How can a small protein grip a helical surface crowded with charges of both signs? The site considered here, on bacterial 4-carboxymuconolactone decarboxylase, sets arginines beside aspartates and glutamates, with a few nonpolar side chains among them. A partner must accommodate these charges and repay the cost of displacing the water around them.

Target sequence: MSEERYRRGMEVRRAVLGDAHVDRAQERTTPFTEDFQSFITRYAWGEIWTRDGLDRRTRSCITLTALVALGHLEELRMHVRAAVRNGLTPEEIKEVLLQCAVYCGVPAANSAFAVAQEVLAEIEEEA

Starting design, a 63-residue minibinder: VLEDLDYSSPEVKKLYHKAERLYVKYYDKVKSGKASPRDVAIEKFLLRFLQAYEIKNGVFLAN

A model of the two together, with the target as the first chain:
């Protein structure tokens, strides 16, 4: 039961964040942090991200919004890439950030636009 | 060498983000079996730099 949730969680985690990221995270895991990594894989990725009530695109929009609201800009950088992997276009990401300007405030949205613009430019160079 | 870098500097932070992108390219080469010995060495060096930055700055890859 818990092992199956872990396996499914790892599949989704790799699909959303990329194999290179996940393998680096796994290599960085220590005896002190392994329960926390297992918790995230099992309960964030295996339990929540796998639910069919909202698709991955929608979950990405919610995740971006939460990171903007809380000012977690390094995590936002990672999740802009994840949003593209989940099928969001740069235009759709822009719409999420415009929504954030209204409900999270202009200073938070300004920071988010700067981060997203940089990441989207990086992604376009890679293509 | 890596121990001598100022990991708190904005310049090293920019290098870190560039190295992240470059690492993915070499990671993919290694996984696909297309990597030369030089490519493998570059991939390992990039991994060491990324890990050093993350340790010094408390960056968690838990997301």
């Amino acid at each position: 039961m818990s092992e199956e949730r872990y396996r499914r969680g790892m599949e989704v985690r790799r699909a959303v964040l990329g194999d290179a990221h996940v393998d680096r995270a796994q290599e960085r895991t220590t005896p002190f942090t392994e329960d926390f990594q297992s918790f995230i894989t099992r309960y964030a990725w295996g339990e929540i991200w796998t639910r069919d009530g909202l698709d991955r695109r929608t979950r990405s929009c919610i995740t971006l919004t939460a990171l903007v609201a809380l000012g977690h800009l390094e995590e936002l950088r990672m999740h802009v890439r994840a949003a593209v992997r989940n099928g969001l276009t740069p235009e759709e990401i822009k719409e999420v950030l415009l929504q954030c300007a209204v409900y999270c405030g202009v200073p938070a949205a300004n920071s988010a636009f700067a981060v997203a613009q940089e990441v989207l430019a990086e992604i376009e160079e890679e293509a | 060498v890596l121990e001598d870098l100022d990991y708190s500097s904005p310049e090293v932070k920019k290098l870190y983000h560039k190295a992240e992108r470059l690492y993915v390219k070499y990671y993919d080469k290694v996984k696909s079996g297309k990597a030369s010995p030089r490519d493998v060495a570059i991939e390992k060096f990039l991994l060491r730099f990324l890990q050093a930055y993350e340790i010094k700055n408390g960056v968690f890859l838990a997301n």

The binder presents two helices and a C-terminal loop to the site. Each mutant is made from the working design, the best so far, and compared with it; substitutions always refer to the binder. All structures and changes in binding are computational predictions, unconfirmed by measurement.

## Mutant 1: R21Y/L50P

R21Y/L50P is predicted to bind worse than the starting design. In the binder's first helix, R21 forms a salt bridge with target E125 and lies against E122 and E126, although the like charge of target R81 is close. In the second helix, L50 rests on target R24. The mutant has no reliable modelled pose, so its contacts are unknown. Tyrosine removes a charge suited to the glutamates, and proline tends to disrupt helices; either could be responsible.

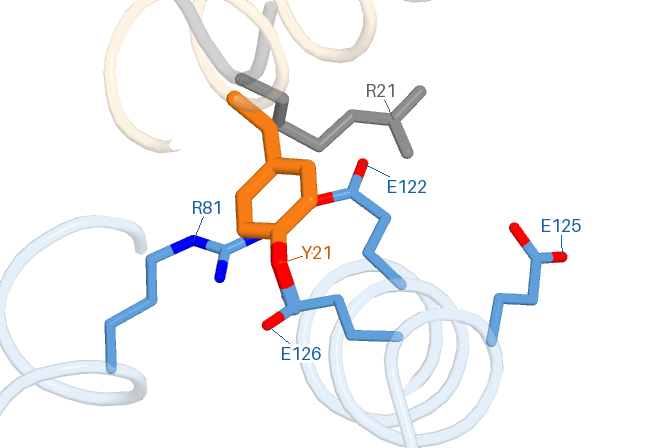
R21Y beside target R81, E122, E125 and E126, with the old side chain in gray, the new one in orange and target residues in blue. Each close-up shows one of several predicted models, with close polar atoms joined by dashes; the description keeps to bonds found in a majority of the models.

## Mutant 2: Y16E/E20W

With Y16E/E20W, the modelled interaction gets much weaker. Both positions lie in the first helix, where Y16 only grazes target R24 and E20 forms a salt bridge with it. The mutant cannot be placed with confidence. Exchanging that carboxylate for a bulky indole is a plausible cause, though the new charge at position 16 may also contribute.

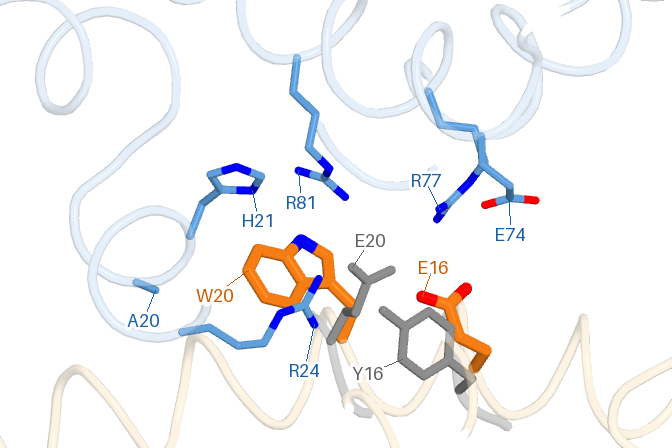
E20W and Y16E near target A20, H21, R24, E74, R77 and R81.

## Mutant 3: L47Y/Q51L

L47Y/Q51L leaves predicted binding about the same. On the second helix, Y47 keeps leucine's contact with target R24 and adds a hydrogen bond to target E27, while L51 lies against target R28 as glutamine did. The backbone of binder L61 also gains a hydrogen bond to target Q37. Exposed hydrogen bonds often merely replace bonds to water, which may explain the lack of benefit. The starting design remains the working design.

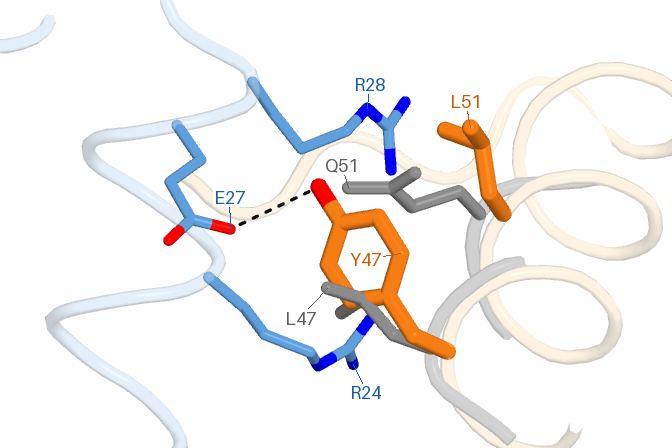
L47Y and Q51L with target R24, E27 and R28.

## Mutant 4: H17E/K31H/Q51H

The triple mutant H17E/K31H/Q51H is predicted to bind more weakly and yields no dependable pose. Before substitution, binder H17 hydrogen-bonds to target E74 and leans on R77, binder K31 brushes target D23, and binder Q51 contacts target R28. Glutamate at position 17 would put a negative charge next to E74, a likely penalty, but its effect cannot be separated from those of the new histidines.

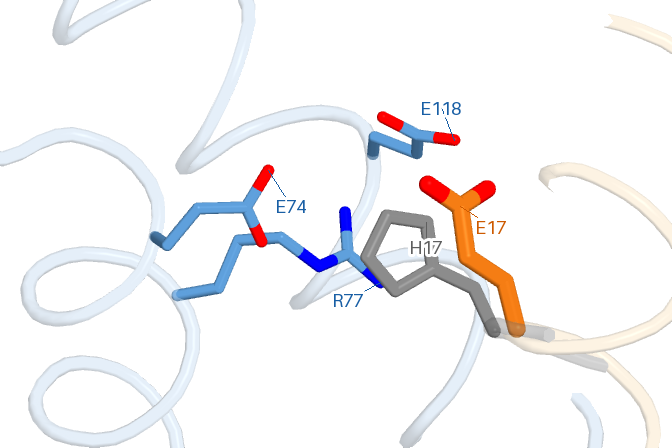
H17E among target E74, R77 and E118.

## Mutant 5: R21N/N63I

For R21N/N63I, the modelled interaction is essentially unchanged. Binder N21 gives up the salt bridge to target E125 but hydrogen-bonds to target R81 and E122; a neutral amide can engage either charge. At the binder's C-terminus, N63 touched target M78 and made a backbone hydrogen bond to W45, whereas the I63 backbone bonds to target H79. Elsewhere, binder A62 takes over the bond to W45, F60 meets target I40, and K31 pairs with target D23. Gains and losses appear to cancel, and neither substitution is kept.

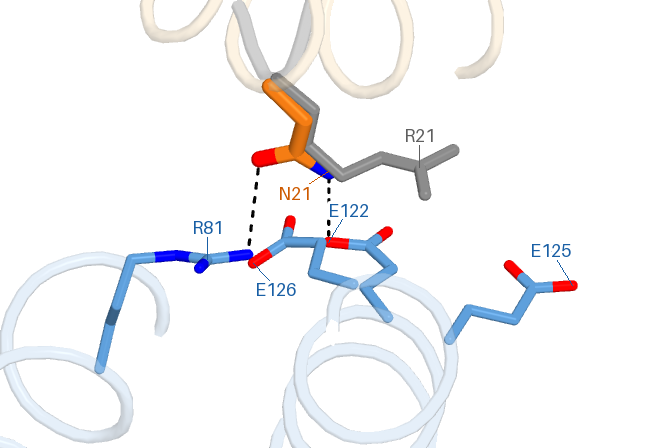
R21N with target R81, E122, E125 and E126.

## Mutant 6: V59I/F60L/A62G

V59I/F60L/A62G, all in the binder's loop, is predicted to bind more tightly. V59 scarcely reached target R28 and F60 had no steady partner. Now the I59 backbone hydrogen-bonds to R28, and the backbones of L60 and L61 bond to target Q37. G62 loses alanine's packing against target F36 and only skims the surface.

Because the new bonds use the main chain, the gain probably reflects how the loop lies, perhaps helped by glycine's flexibility. No single substitution can be credited, and all three enter the working design.

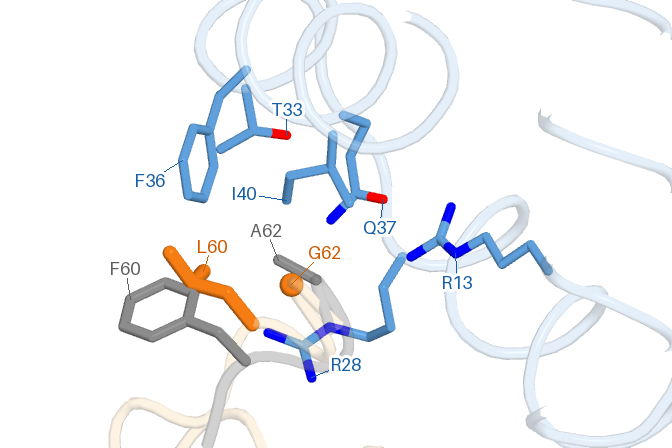
A62G and F60L near target R13, R28, F36, Q37 and I40.

## Mutant 7: E20D/L50A

The modelled interaction gets stronger with E20D/L50A. Binder D20 retains the salt bridge to target R24 and also nestles against target H21, forming a hydrogen bond. A50 makes much less contact with R24 than leucine did. Binder H17, V24 and Q51 gain packing against target E74, A20 and R24, respectively. In exchange, binder K13 loses its salt bridge to E74, and L61 lets go of target R13 and H21.

The two shorter side chains may allow the helices to settle more snugly around R24. Both are carried forward.

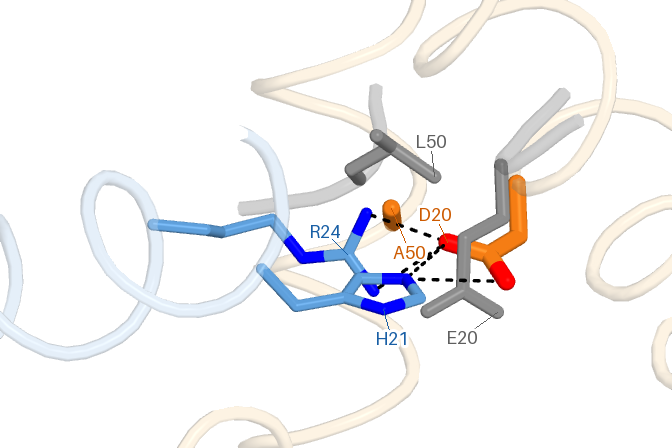
E20D and L50A beside target H21 and R24.

## Mutant 8: K31R/Q51D

K31R/Q51D is predicted to bind about as well as the working design. Binder R31 forms a salt bridge with target D19, where lysine only brushed D23. Binder D51 trades glutamine's packing on target R24 for a salt bridge with R28, which binder I55 now also contacts. The new ion pairs may barely repay the cost of shedding water, and the mutant is set aside.

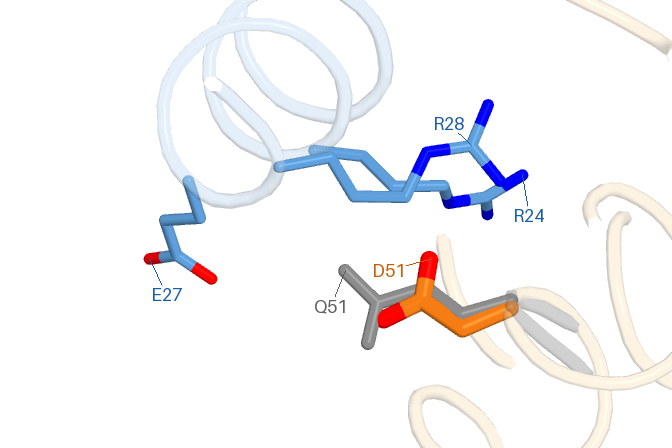
Q51D with target R24, E27 and R28.

## Mutant 9: R21M/L61V

Binding is predicted to be worse for R21M/L61V. In the working design, binder R21 makes salt bridges with target E122, E125 and E126. Methionine still touches E122 and E126 but offers neither charge nor asparagine's hydrogen bonding. In the loop, L61 lay against target E75 and M78; V61 keeps M78 and meets target H21 instead of E75. Binder E54 loses its salt bridge to target R28, while binder K13 regains its pairing with target E74. Lost charge pairing is a reasonable explanation, although the smaller loop residue may share the blame.

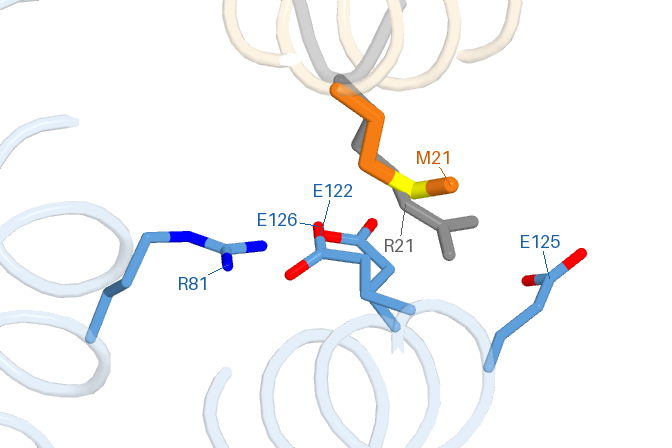
R21M facing target R81, E122, E125 and E126.

## Mutant 10: Y27R/N63Y

Y27R/N63Y is predicted to bind far more weakly. Binder Y27 covers target D19, A20 and D23 and hydrogen-bonds to D23. Arginine forms a salt bridge with D23 but brings its charge near target R14. In the working design, binder N63 hydrogen-bonds to target R13 and Q37 and, through its backbone, to W45. Y63 loses these bonds, keeping contact with target I40 and making a backbone bond to H79.

Some packing is gained elsewhere, but binder E54 parts from target R28 and L61 from target E75. Isoleucine at position 63 was tolerated with an earlier loop, so the loss may reflect tyrosine's bulk, the loop's altered setting, or the repulsion at position 27.

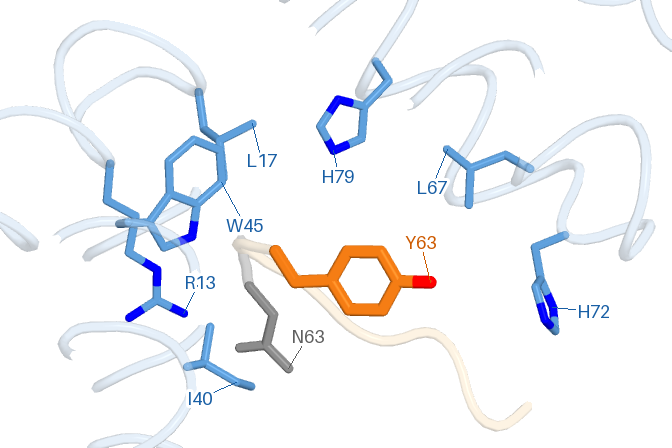
N63Y near target R13, I40, W45 and H79.

## Mutant 11: Y16F/Q51L

Y16F/Q51L is predicted to bind better. Binder F16, like the tyrosine before it, has only glancing contact with target R24 and E74. Binder L51 spans target R24 and R28, where glutamine lay against R24 alone. Arginine's hydrocarbon stem and flat guanidinium group offer useful packing surfaces for leucine. However, Q51L brought no gain alongside L47Y in mutant 3, so its value may depend on context, or Y16F may contribute. Both substitutions join the working design.

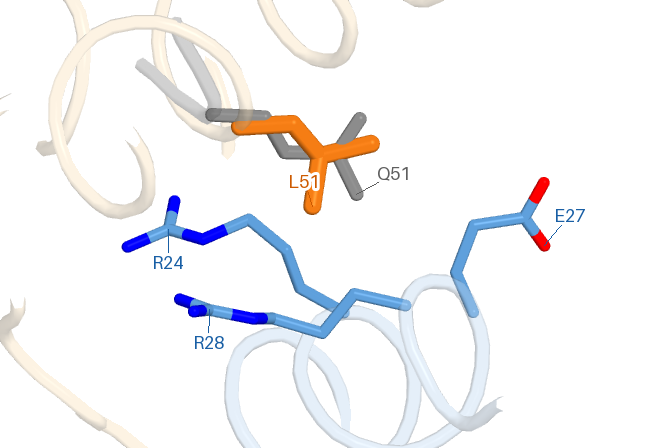
Q51L with target R24, E27 and R28.

## Mutant 12: Y23F/I55P

The modelled interaction becomes much weaker with Y23F/I55P. Binder F23 still sits against target A20 and R24 but lacks the hydroxyl that bonded to the A20 backbone. P55 contacts target R28 more than isoleucine did, yet binder L51 loses its hold on R24. Proline may distort the second helix, and the missing hydrogen bond may add to the cost.

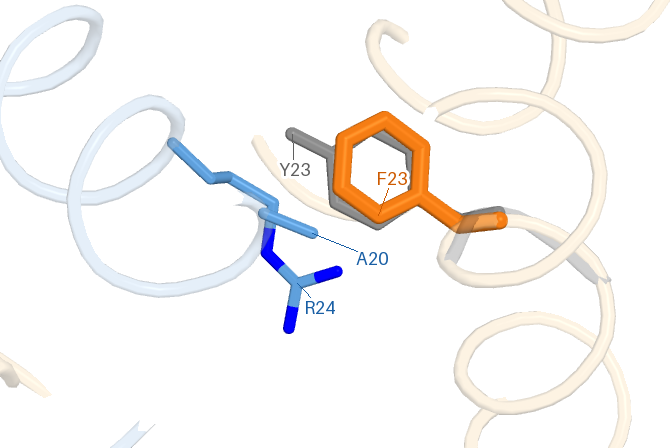
Y23F next to target A20 and R24.

## Mutant 13: R21Q/A50E

R21Q/A50E is predicted to bind much worse. Binder Q21 keeps contact with target E122, but hydrogen bonds replace arginine's salt bridges to E125 and E126. Binder E50 adds a salt bridge to the packing that alanine made with target R24, and binder L47 gains contact with target E27.

These contacts do not readily explain so large a loss, especially as asparagine at position 21 was tolerated in mutant 5. One possibility is that E50 crowds a region where binder D20 and E54 already pair with R24.

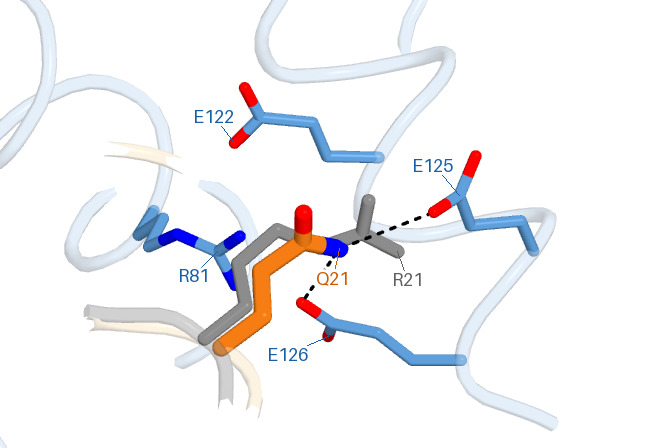
R21Q beside target R81, E122, E125 and E126.

## Mutant 14: L47Q/L51Q

L47Q/L51Q produces no appreciable change in predicted binding. Both binder glutamines preserve the leucines' packing, Q47 against target R24 and Q51 against R24 and R28. Both also hydrogen-bond to target E27, and Q51 bonds to the R24 backbone. These positions appear to accept polar side chains that cover the same surface. The working design keeps its leucines.

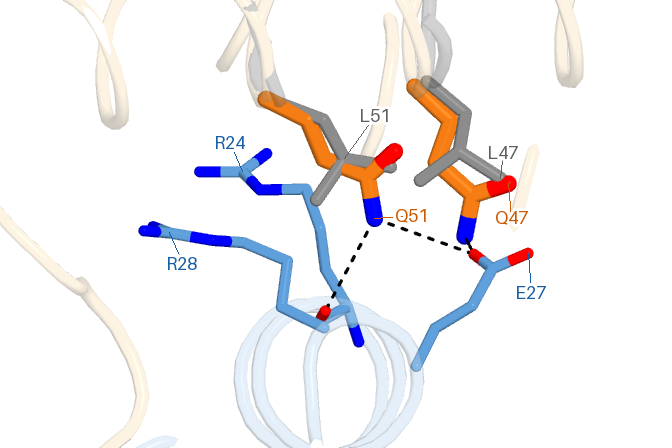
L51Q and L47Q with target R24, E27 and R28.

## Mutant 15: K31W/L47Q

With K31W/L47Q, the binder is predicted to bind far more weakly, and no trustworthy pose emerges. Binder K31 had only slight contact with target D23, while L47 rested on target R24. Because L47Q was tolerated in mutant 14, albeit with L51Q, suspicion falls on the tryptophan. A large aromatic group may suit this acidic edge poorly, whereas arginine was accommodated.

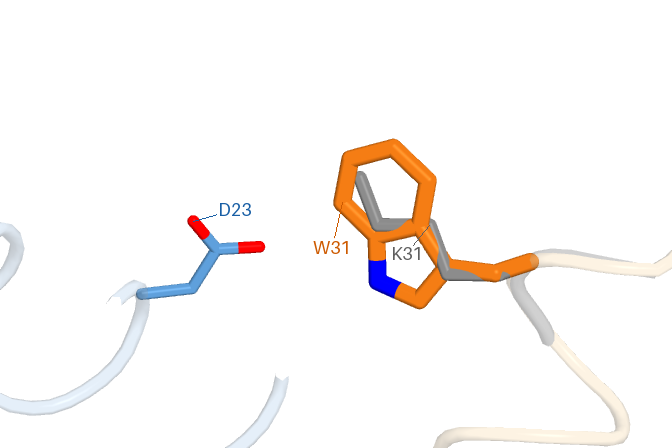
K31W near target D23, with the mutant laid onto the working design's pose.

## Mutant 16: H17Y/D20T

The modelled interaction gets much weaker for H17Y/D20T, whose position on the target is uncertain. Binder H17 had engaged target E74 and R77, and binder D20 had linked target H21 and R24. Threonine cannot form the salt bridge to R24, and tyrosine may be too large for histidine's place. Either change could unseat the first helix.

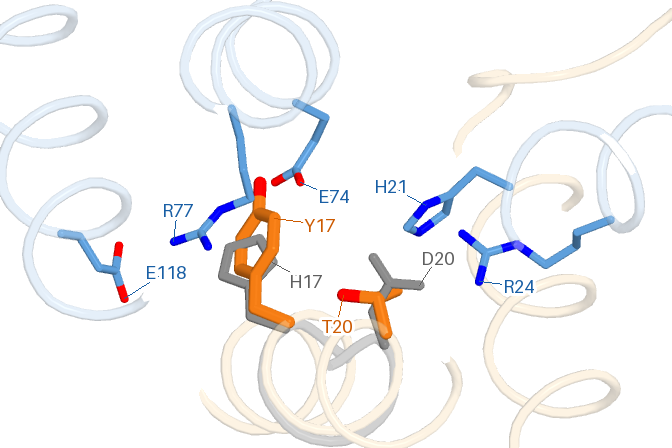
H17Y and D20T near target H21, R24, E74 and R77, with the mutant laid onto the working design's pose.

## Mutant 17: H17Q/R21D

H17Q/R21D is predicted to bind far worse. Binder Q17 stays against target R77 but loses histidine's hydrogen bond and packing with E74. Binder D21 forms a salt bridge with target R81, yet gives up those to E125 and E126 and places a negative charge near E122 and E126. Satisfying R81 is probably a poor trade in such acidic surroundings, although the loss at E74 may matter too.

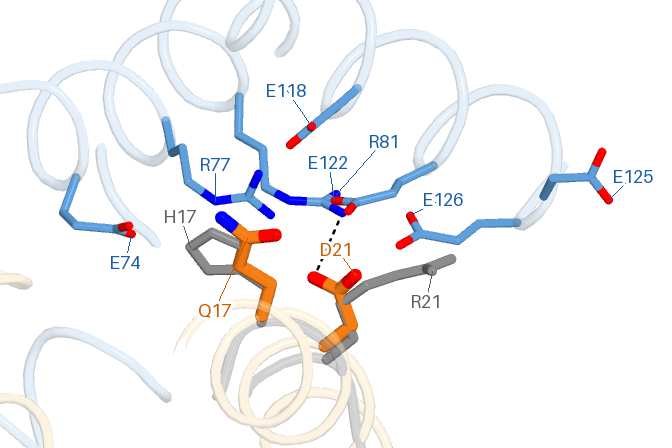
R21D and H17Q among target E74, R77, R81, E122, E125 and E126.

## The resulting design

The best design is mutant 11, which carries Y16F/E20D/L50A/Q51L/V59I/F60L/A62G. It has a confidently modelled interface and is predicted to bind far more tightly than the starting design.

Final sequence: VLEDLDYSSPEVKKLFHKADRLYVKYYDKVKSGKASPRDVAIEKFLLRFALAYEIKNGILLGN

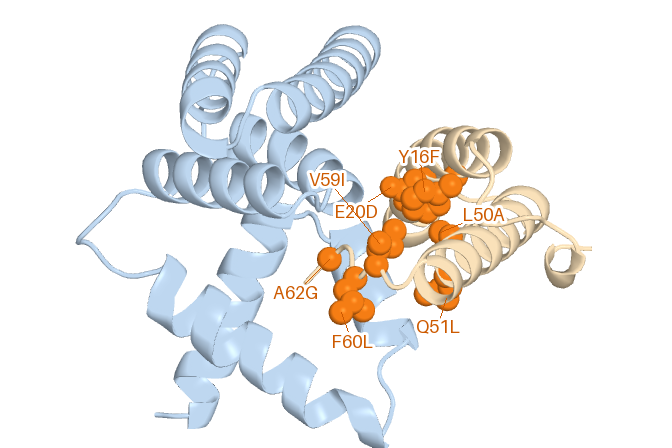
The final complex, with the target in pale blue, the binder in pale orange and side chains that differ from the start as orange spheres.

## What this target wants

The predictions favor a binder that surrounds target R24 and R28 with both charge and packing, though paired substitutions leave individual contributions uncertain. Binder D20 and E54 supply the carboxylates, with D20 also engaging target H21. A small residue is favored at binder position 50, and leucine or glutamine serves at 47 and 51.

On the first helix, the predictions favor keeping H17 against target E74 and R77, and R21 facing the target's glutamate cluster; asparagine was the only replacement at 21 found in a mutant that held its ground. Binder Y23 and Y27 combine ring packing with hydrogen bonds to the target's A20 backbone and D23, respectively.

In the binder's loop, the favored arrangement has I59 and L60 against target R28, L61 against target E75 and M78, and G62 bonding through its backbone to target R13. Binder N63 completes it by reaching target R13, Q37, I40 and W45.

The predictions argue against proline in the second helix, loss of the acid at binder position 20, acids at 17, 21 or 50, and bulky aromatics at 17, 31 or 63. Extra salt bridges and hydrogen bonds do not reliably improve predicted binding, whereas the favored mutants make modest changes in size and shape while preserving the charge pairing with target R24.